# Mutating a minibinder against GrpE

The target is the bacterial protein GrpE.

Target sequence: MQREKEEQTRYANESFMRELLPVIDNLERALEHSEPGADQGGLQEGLNMTLKGFLDTLTRFGCTPVETAGKPFNPNFHEAVSQEESADHEPNTVLRELQKGYMLKERLLRPAMVLVSKRTSQQDNATREKTTAKTAEANSGEVKIKVKKG

Starting binder, 91 residues: GERRVLRKFARFDPDGDPNSENEATLYVYVDEDTGRIVRIEVEDDEEGDSTYYAEEDPDIFEIANMLYNAAALGGDLYEAMRRILKALLAQ

Folding the sequences together gives this model.
């Protein structure tokens, strides 16, 4: 009872915040597709001002973006929608943000959609050799249907 | 005290089932002088009617106005109203 009342107060605006996120996405997408230098009648500037106003309001309500750039992938805050080999990053590093995620105070409203690094062929071979050795030493409890290796 | 315009915006099926007879209607009252939403009424076939006043829920109405005004940027006004209704029903 007491805990539920405190959460209701802290998160009273959650449903409304969730509905703002697609609108912000659309504003960002419209700006992304605008041609540089082709701002006719100040439309691009108007969109930027509106987006800034929306983001400032979200911050005031305790709604902030999920951090992504250069961070290790964290499934509590990120959703990996694609993977790309990268020699410059360790595996499972966030390479690029495809859609912003948002927190409302301590609660995740939606995860960030990200592109993550994956192992190169050389990293794959070394990891497979270590996993094979480790599996041979410790393995009898393997959940075979979940982690079935080809 | 200024003039207010009733804008009846949609009947929505709140569960998303087009075969459902459950509908909700959103009424939005906008002050003509300020352009801001001052009252929202929801008629819901299952949950009954609710009325929201800007003076009582200023944070909710600030967000509702953001959704409403985004339609002016070439957005769909019915979609903006649908989002407001969806947010109210999800509380």
């Amino acid at each position: 009872m007491q805990r539920e009342k405190e959460e209701q107060t802290r998160y009273a605006n959650e449903s409304f915040m969730r509905e703002l996120l697609p609108v912000i996405d659309n504003l960002e997408r419209a700006l992304e597709h605008s041609e540089p230098g082709a701002d006719q009648g100040g439309l691009q500037e108007g969109l930027n001002m509106t987006l800034k106003g929306f983001l400032d309001t979200l911050t005031r309500f305790g709604c902030t973006p999920v951090e992504t750039a250069g961070k290790p992938f964290n499934p509590n805050f990120h959703e990996a929608v694609s993977q790309e080999e990268s020699a410059d990053h360790e595996p499972n590093t966030v390479l690029r943000e495809l859609q912003k995620g948002y927190m409302l105070k301590e609660r995740l409203l939606r995860p960030a959609m990200v592109l993550v690094s994956k192992r190169t062929s050389q990293q794959d071979n070394a990891t497979r050799e270590k996993t094979t050795a480790k599996t041979a030493e410790a393995n009898s409890g393997e959940v075979k249907i979940k982690v079935k290796k080809g | 005290g200024e003039r207010r315009v009733l804008r009846k915006f949609a009947r929505f099926d709140p569960d998303g089932d087009p075969n459902s007879e459950n509908e909700a209607t959103l009424y939005v009252y906008v002050d003509e002088d300020t352009g801001r939403i001052v009252r929202i009424e929801v008629e819901d076939d299952e949950e009954g009617d609710s009325t929201y006043y800007a003076e009582e829920d200023p944070d909710i109405f600030e967000i509702a106005n953001m959704l409403y005004n985004a339609a002016a940027l070439g957005g769909d006004l019915y979609e903006a109203m649908r989002r407001i209704l969806k947010a109210l029903l999800a509380q």

All structures and outcomes here are predictions from a model, and none has been checked by experiment.

Round 1. Problem: The starting binder is the first template, meaning the best design so far. What does Asp59Ala do in its first helix? Solution: It ranks far lower. Asp59 lies against the target's Phe61, whereas the alanine variant cannot be placed reliably. Removing the carboxylate may cost a useful charge as well as a contact.

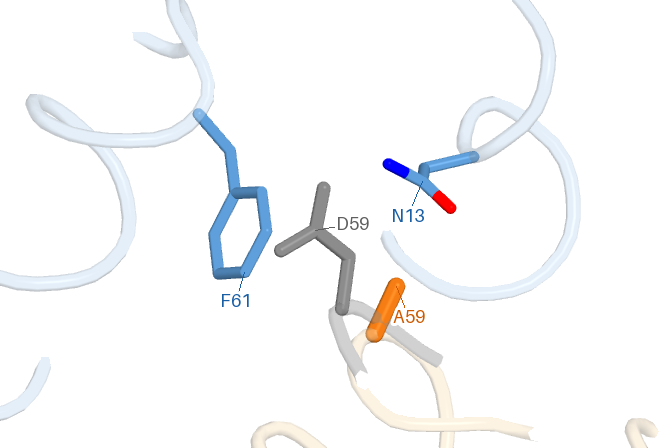
Asp59Ala near target Asn13 and Phe61, with the old side chain gray, the new one orange and target residues blue. Dashes in these pictures mark polar contacts in a single prediction; the text follows the consensus of the predictions, so the two can differ.

Round 2. Problem: How does Asn22Asp/Asp59Glu, in a binder loop and the first helix, compare? Solution: The calculation favors it, and it becomes the template. Glu59 keeps the contact with target Phe61 and, being one carbon longer, also reaches a hydrogen bond to Asn13. Binder position 22 makes no lasting target contact either way. The new bond is a plausible cause, but neither mutation is tested alone.

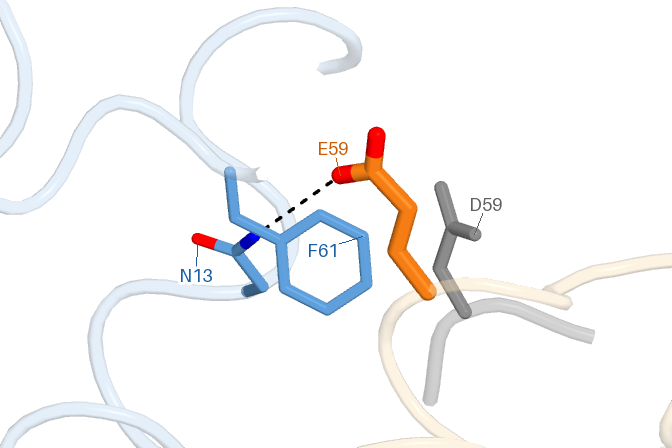
Asp59Glu beside target Asn13 and Phe61.

Round 3. Problem: What follows from Glu59Asn in the first helix? Solution: The variant scores far below the template. Asn59 still meets target Phe61 but loses the hydrogen bond to Asn13. Since the equally short aspartate serves in the starting binder, the missing negative charge probably matters along with reach.

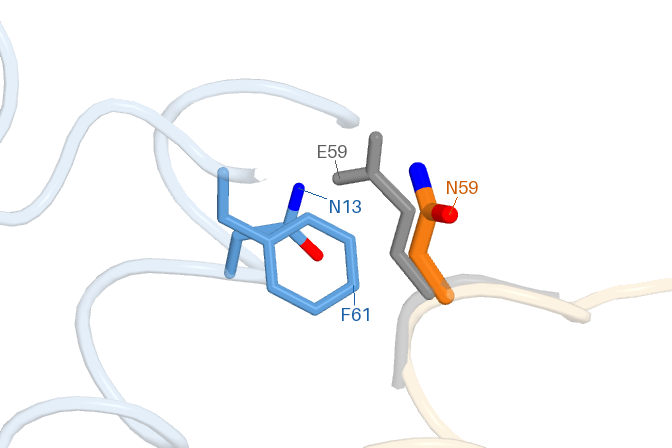
Glu59Asn beside target Asn13 and Phe61.

Round 4. Problem: How does Leu67Ala fare, further along that helix? Solution: It is strongly disfavored. Leu67 rests against target Glu19 and Leu20, and with alanine the model finds no dependable complex. A lone methyl group probably leaves this hydrophobic site underfilled.

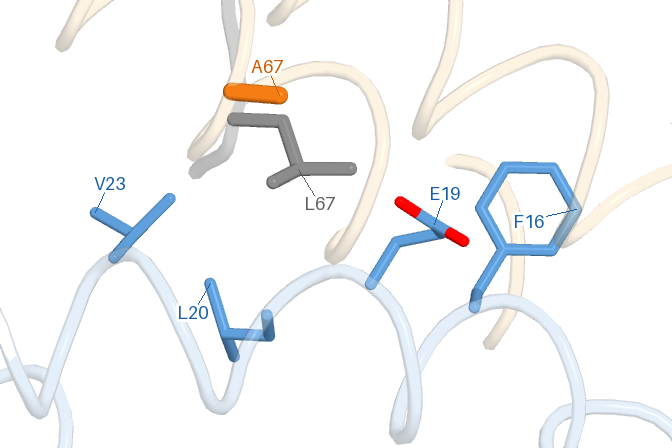
Leu67Ala overlaid on the template's pose, with target Phe16, Glu19, Leu20 and Val23.

Round 5. Problem: What about Ala64Leu/Leu67Trp, both in the first helix? Solution: The pair ranks far lower. In the template, Ala64 touches target Phe16 and Leu67 meets Glu19 and Leu20, but the variant's placement is uncertain. Both side chains grow, so crowding is a reasonable guess, though either could be responsible.

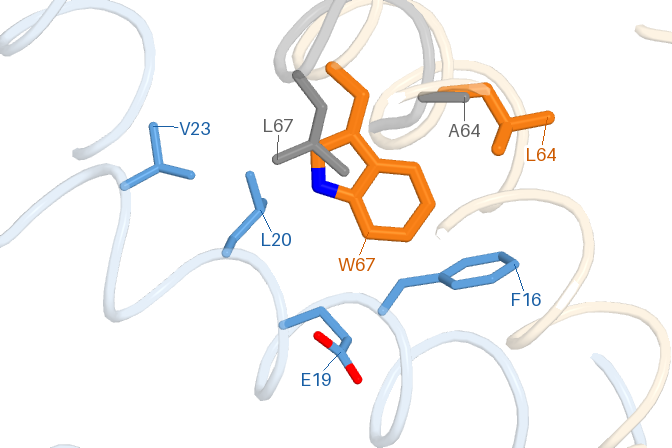
Ala64Leu/Leu67Trp near target Phe16, Glu19, Leu20 and Val23.

Round 6. Problem: What is the effect of Arg83Trp in the binder's second helix? Solution: It scores far below the template. Arg83 lies along target Glu19 and Pro22 and forms a salt bridge with Glu19. Tryptophan cannot supply that charge pairing, which may be why no reliable binding arrangement emerges.

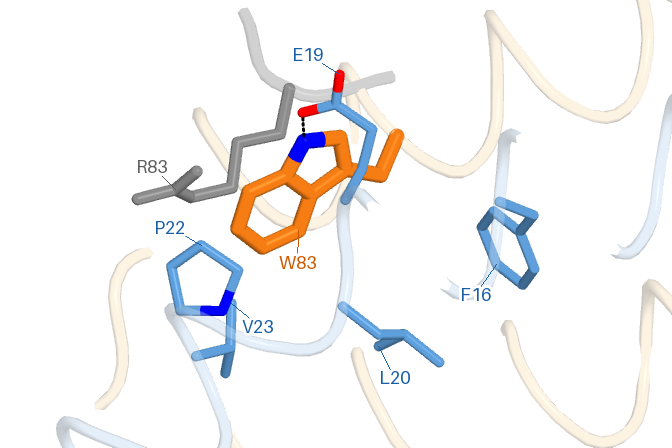
Arg83Trp near target Phe16, Glu19, Leu20, Pro22 and Val23.

Round 7. Problem: Where does Ile60Lys, in the first helix, rank? Solution: It ranks higher and is carried forward. Ile60 touches target Ala12, Asn13 and Phe16. Lys60 keeps only the latter two, and the binder's Glu59 loses its hydrogen bond to Asn13, so the contacts do not explain the gain. Lysine may suit the spot by laying its carbon chain against Phe16 while its charged tip stays in water.

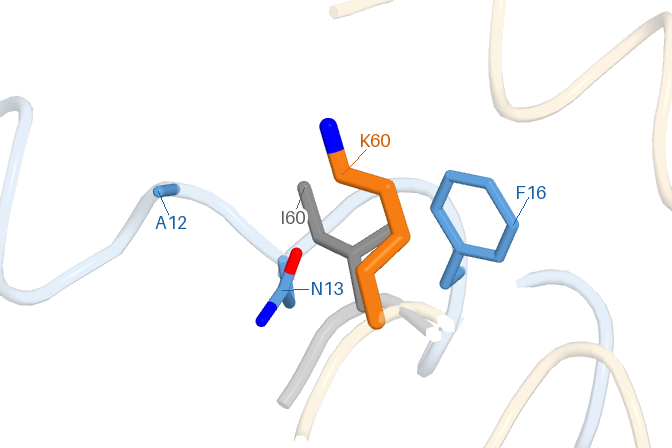
Ile60Lys beside target Ala12, Asn13 and Phe16.

Round 8. Problem: How does the calculation treat Asp57Asn/Arg83Met, in a loop and the second helix? Solution: It strongly disfavors the pair, and the binder's position becomes uncertain. Asp57 only grazes target Asn13, while Arg83 contacts Pro22 and pairs with Glu19. Methionine offers length without charge, so the lost salt bridge is the likelier cause, although Asp57Asn may contribute.

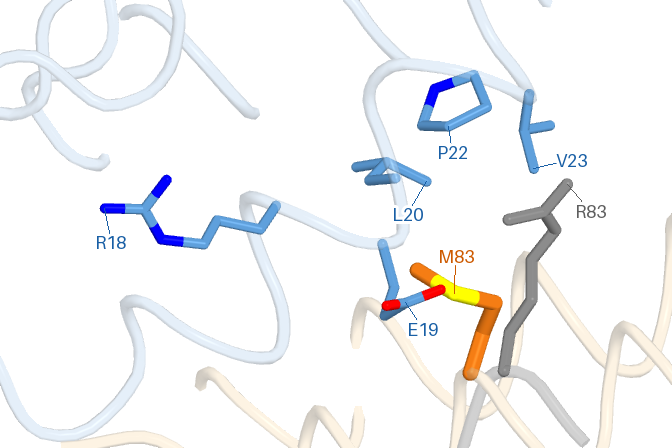
Arg83Met overlaid on the template's pose, with target Arg18, Glu19, Leu20, Pro22 and Val23.

Round 9. Problem: What comes of Val28Leu/Lys60Leu, in the second strand and first helix? Solution: The design ranks lower. Binder position 28 has no persistent target contact before or after. Leu60 keeps target Phe16 but loses Asn13, which now hydrogen-bonds to the binder's Glu59 and touches its Ile63. These contacts do not account for the drop. A preference for lysine over a branched hydrophobic residue would fit round 7, but Val28Leu clouds the comparison.

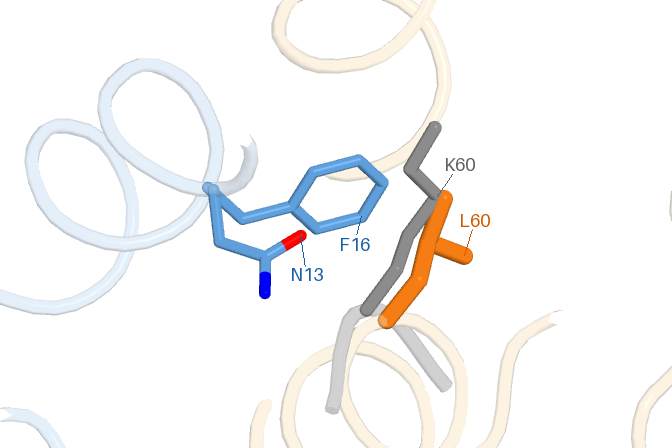
Lys60Leu beside target Asn13 and Phe16.

Round 10. Problem: How does Ala87Val/Leu88Phe perform in the second helix? Solution: It scores far below the template, with no trustworthy docking. Ala87 sits against target Ser15 and Phe16 and hydrogen-bonds to Ser15 through its backbone, while Leu88 also touches Phe16. Larger side chains may prevent this close approach, though their effects are not separated.

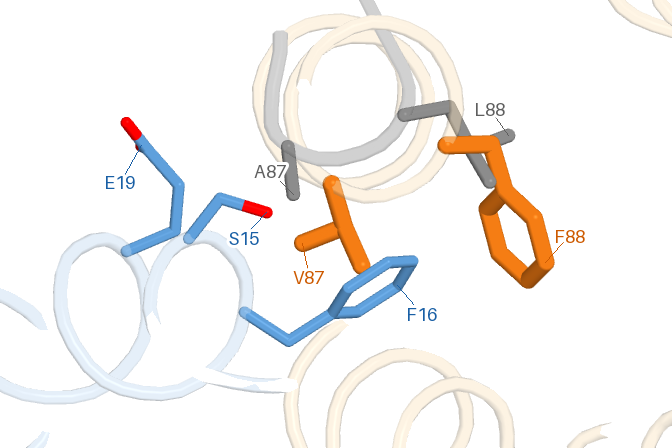
Ala87Val/Leu88Phe overlaid on the template's pose, with target Ser15, Phe16 and Glu19.

Round 11. Problem: What does Ala90Arg do at the end of the second helix? Solution: It ranks far lower. Ala90 merely brushes target Ser15, yet the arginine variant cannot be positioned with confidence. So slight a contact explains little, though a long, charged side chain may fit poorly here.

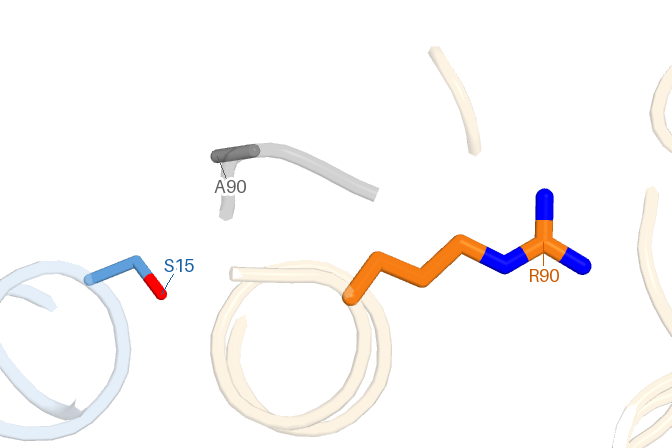
Ala90Arg overlaid on the template's pose, with target Ser15.

Round 12. Problem: What happens with Leu67Ile/Ile84Arg, one mutation in each helix? Solution: The calculation strongly disfavors it and yields no dependable complex. In the template, Leu67 meets target Glu19 and Leu20, and Ile84 lightly touches Phe16. Isoleucine preserves size and hydrophobicity, whereas arginine brings charge to a nonpolar position, making Ile84Arg the more likely source of the drop.

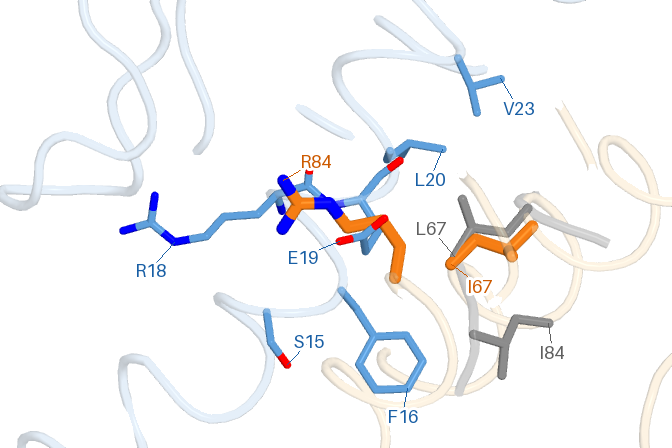
Leu67Ile/Ile84Arg overlaid on the template's pose, with target Ser15, Phe16, Arg18, Glu19, Leu20 and Val23.

Round 13. Problem: What happens with Met66Leu/Leu67Ile, neighbors in the first helix? Solution: It scores above the template and replaces it. Leu66 retains methionine's contacts with target Leu20, Phe54 and Thr57, while Ile67 keeps Glu19 and Leu20 and adds Val23. Elsewhere, the binder's Glu59 regains its hydrogen bond to Asn13, Ile63 touches Asn13, and Ala87 reaches Glu19. The pair seems to fit this largely hydrophobic surface better, though neither mutation can be credited alone. Isoleucine's acceptance here also points to Ile84Arg as the trouble in round 12.

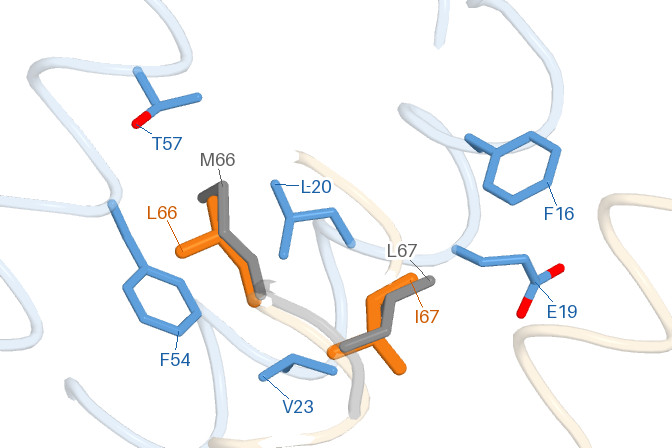
Met66Leu/Leu67Ile beside target Phe16, Glu19, Leu20, Val23, Phe54 and Thr57.

Round 14. Problem: How does Ala87Asp/Gln91Arg, in the second helix and at the binder's C-terminus, rank? Solution: It ranks far lower, and its placement is unresolved. Ala87 nestles against target Ser15, Phe16 and Glu19, with its backbone bonded to Ser15, while Gln91 only skims Ser15 and Phe16. Aspartate could crowd this spot and repel Glu19, but Gln91Arg may share the blame.

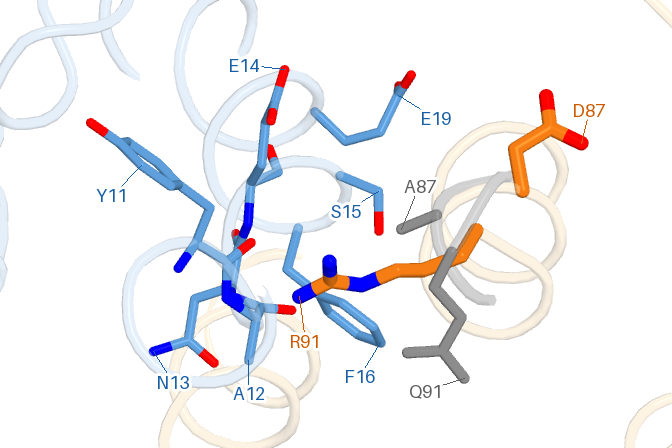
Ala87Asp/Gln91Arg overlaid on the template's pose, with target Tyr11 through Phe16 and Glu19.

Round 15. Problem: What results from Arg83Asn/Gln91Trp, also in the second helix and C-terminus? Solution: The variant scores far below the template and has no reliable placement. Short, neutral asparagine cannot reproduce Arg83's salt bridge to target Glu19 and may not reach Pro22. That fits the other replacements of Arg83, although tryptophan also adds bulk where Gln91 makes only glancing contact with Ser15 and Phe16.

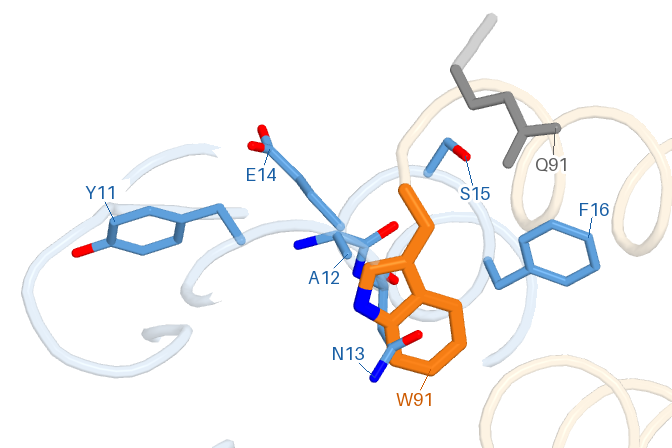
Gln91Trp overlaid on the template's pose, with target Tyr11 through Phe16.

Round 16. Problem: How does Glu59Gln/Leu88Met, one mutation per helix, compare? Solution: It is disfavored. Gln59 keeps the hydrogen bond to target Asn13 and the contact with Phe61, and Met88 touches Phe16 as leucine does. The unchanged contacts leave the result unexplained. Lost charge at position 59 would agree with earlier rounds, but the more flexible methionine could also matter.

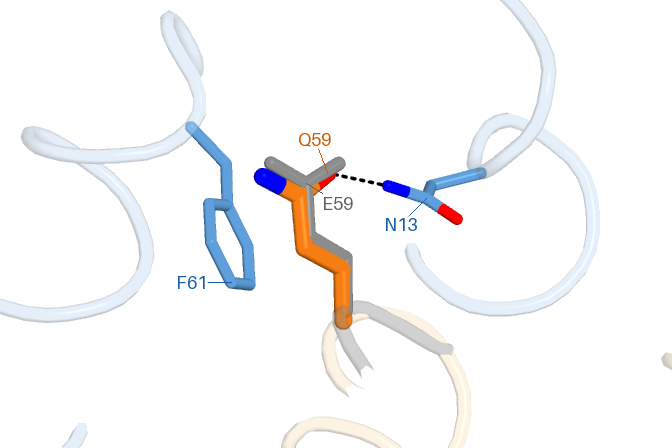
Glu59Gln beside target Asn13 and Phe61.

Round 17. Problem: What does Glu59Asp/Ala87Pro do, again with one mutation per helix? Solution: It ranks far lower, and the model cannot settle on a complex. Aspartate shortens the side chain that reaches target Asn13 and Phe61, but the starting binder tolerates it. Proline is the stronger suspect, since it could distort the helix where Ala87 meets Ser15, Phe16 and Glu19 and bonds to Ser15.

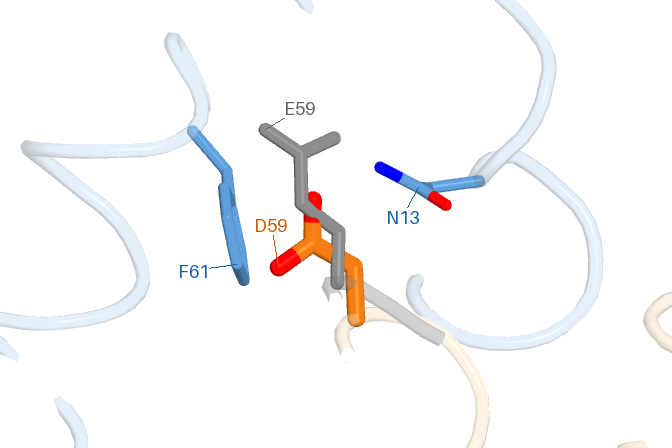
Glu59Asp overlaid on the template's pose, with target Asn13 and Phe61.

The best design is the template from round 13, carrying Asn22Asp/Asp59Glu/Ile60Lys/Met66Leu/Leu67Ile. It ranks far above the starting binder, and its interface is predicted with confidence.

Final sequence: GERRVLRKFARFDPDGDPNSEDEATLYVYVDEDTGRIVRIEVEDDEEGDSTYYAEEDPEKFEIANLIYNAAALGGDLYEAMRRILKALLAQ

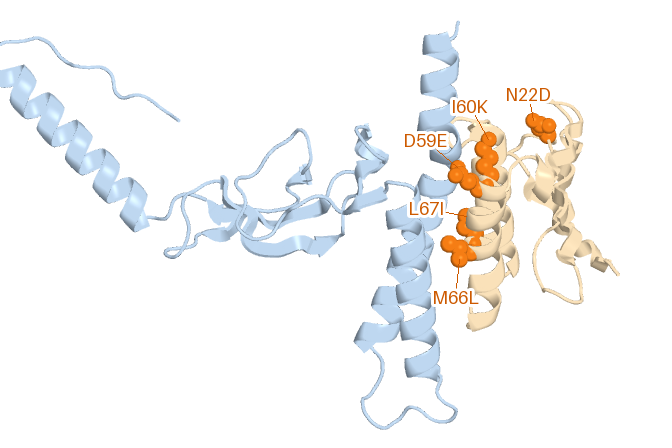
The whole final complex, with the target pale blue, the binder pale orange and side chains that differ from the start as orange spheres.

The predictions favor a binder that covers GrpE's helical, hydrophobic patch with small and medium nonpolar side chains. In the binder's first helix, Ile63 spans target Asn13, Phe16, Met17, Leu20 and Phe61, while Leu66 and Ile67 flank Leu20 and extend to Phe54, Thr57 and Val23. Ala70 and Leu73 continue the surface toward Phe54, Leu47 and Thr50. Around target Phe16, the favored design has Lys60, the small Ala64 and Ala87, and Leu88, with the backbone of Ala87 bonded to Ser15.

Around that core, the calculation favors an acidic residue at binder position 59, with glutamate able to reach target Asn13, and Arg83 paired with target Glu19. The binder's Lys86 and Glu62 add salt bridges to target Glu19 and Arg60 respectively, though neither is varied here.

The predictions argue against removing the charge at binder position 59 or 83, shrinking position 67 to alanine, and putting arginine at 90. On the weaker evidence of paired mutations, they also disfavor extra bulk at 64, 67, 87 or 88, arginine at 84, and aspartate or proline at 87.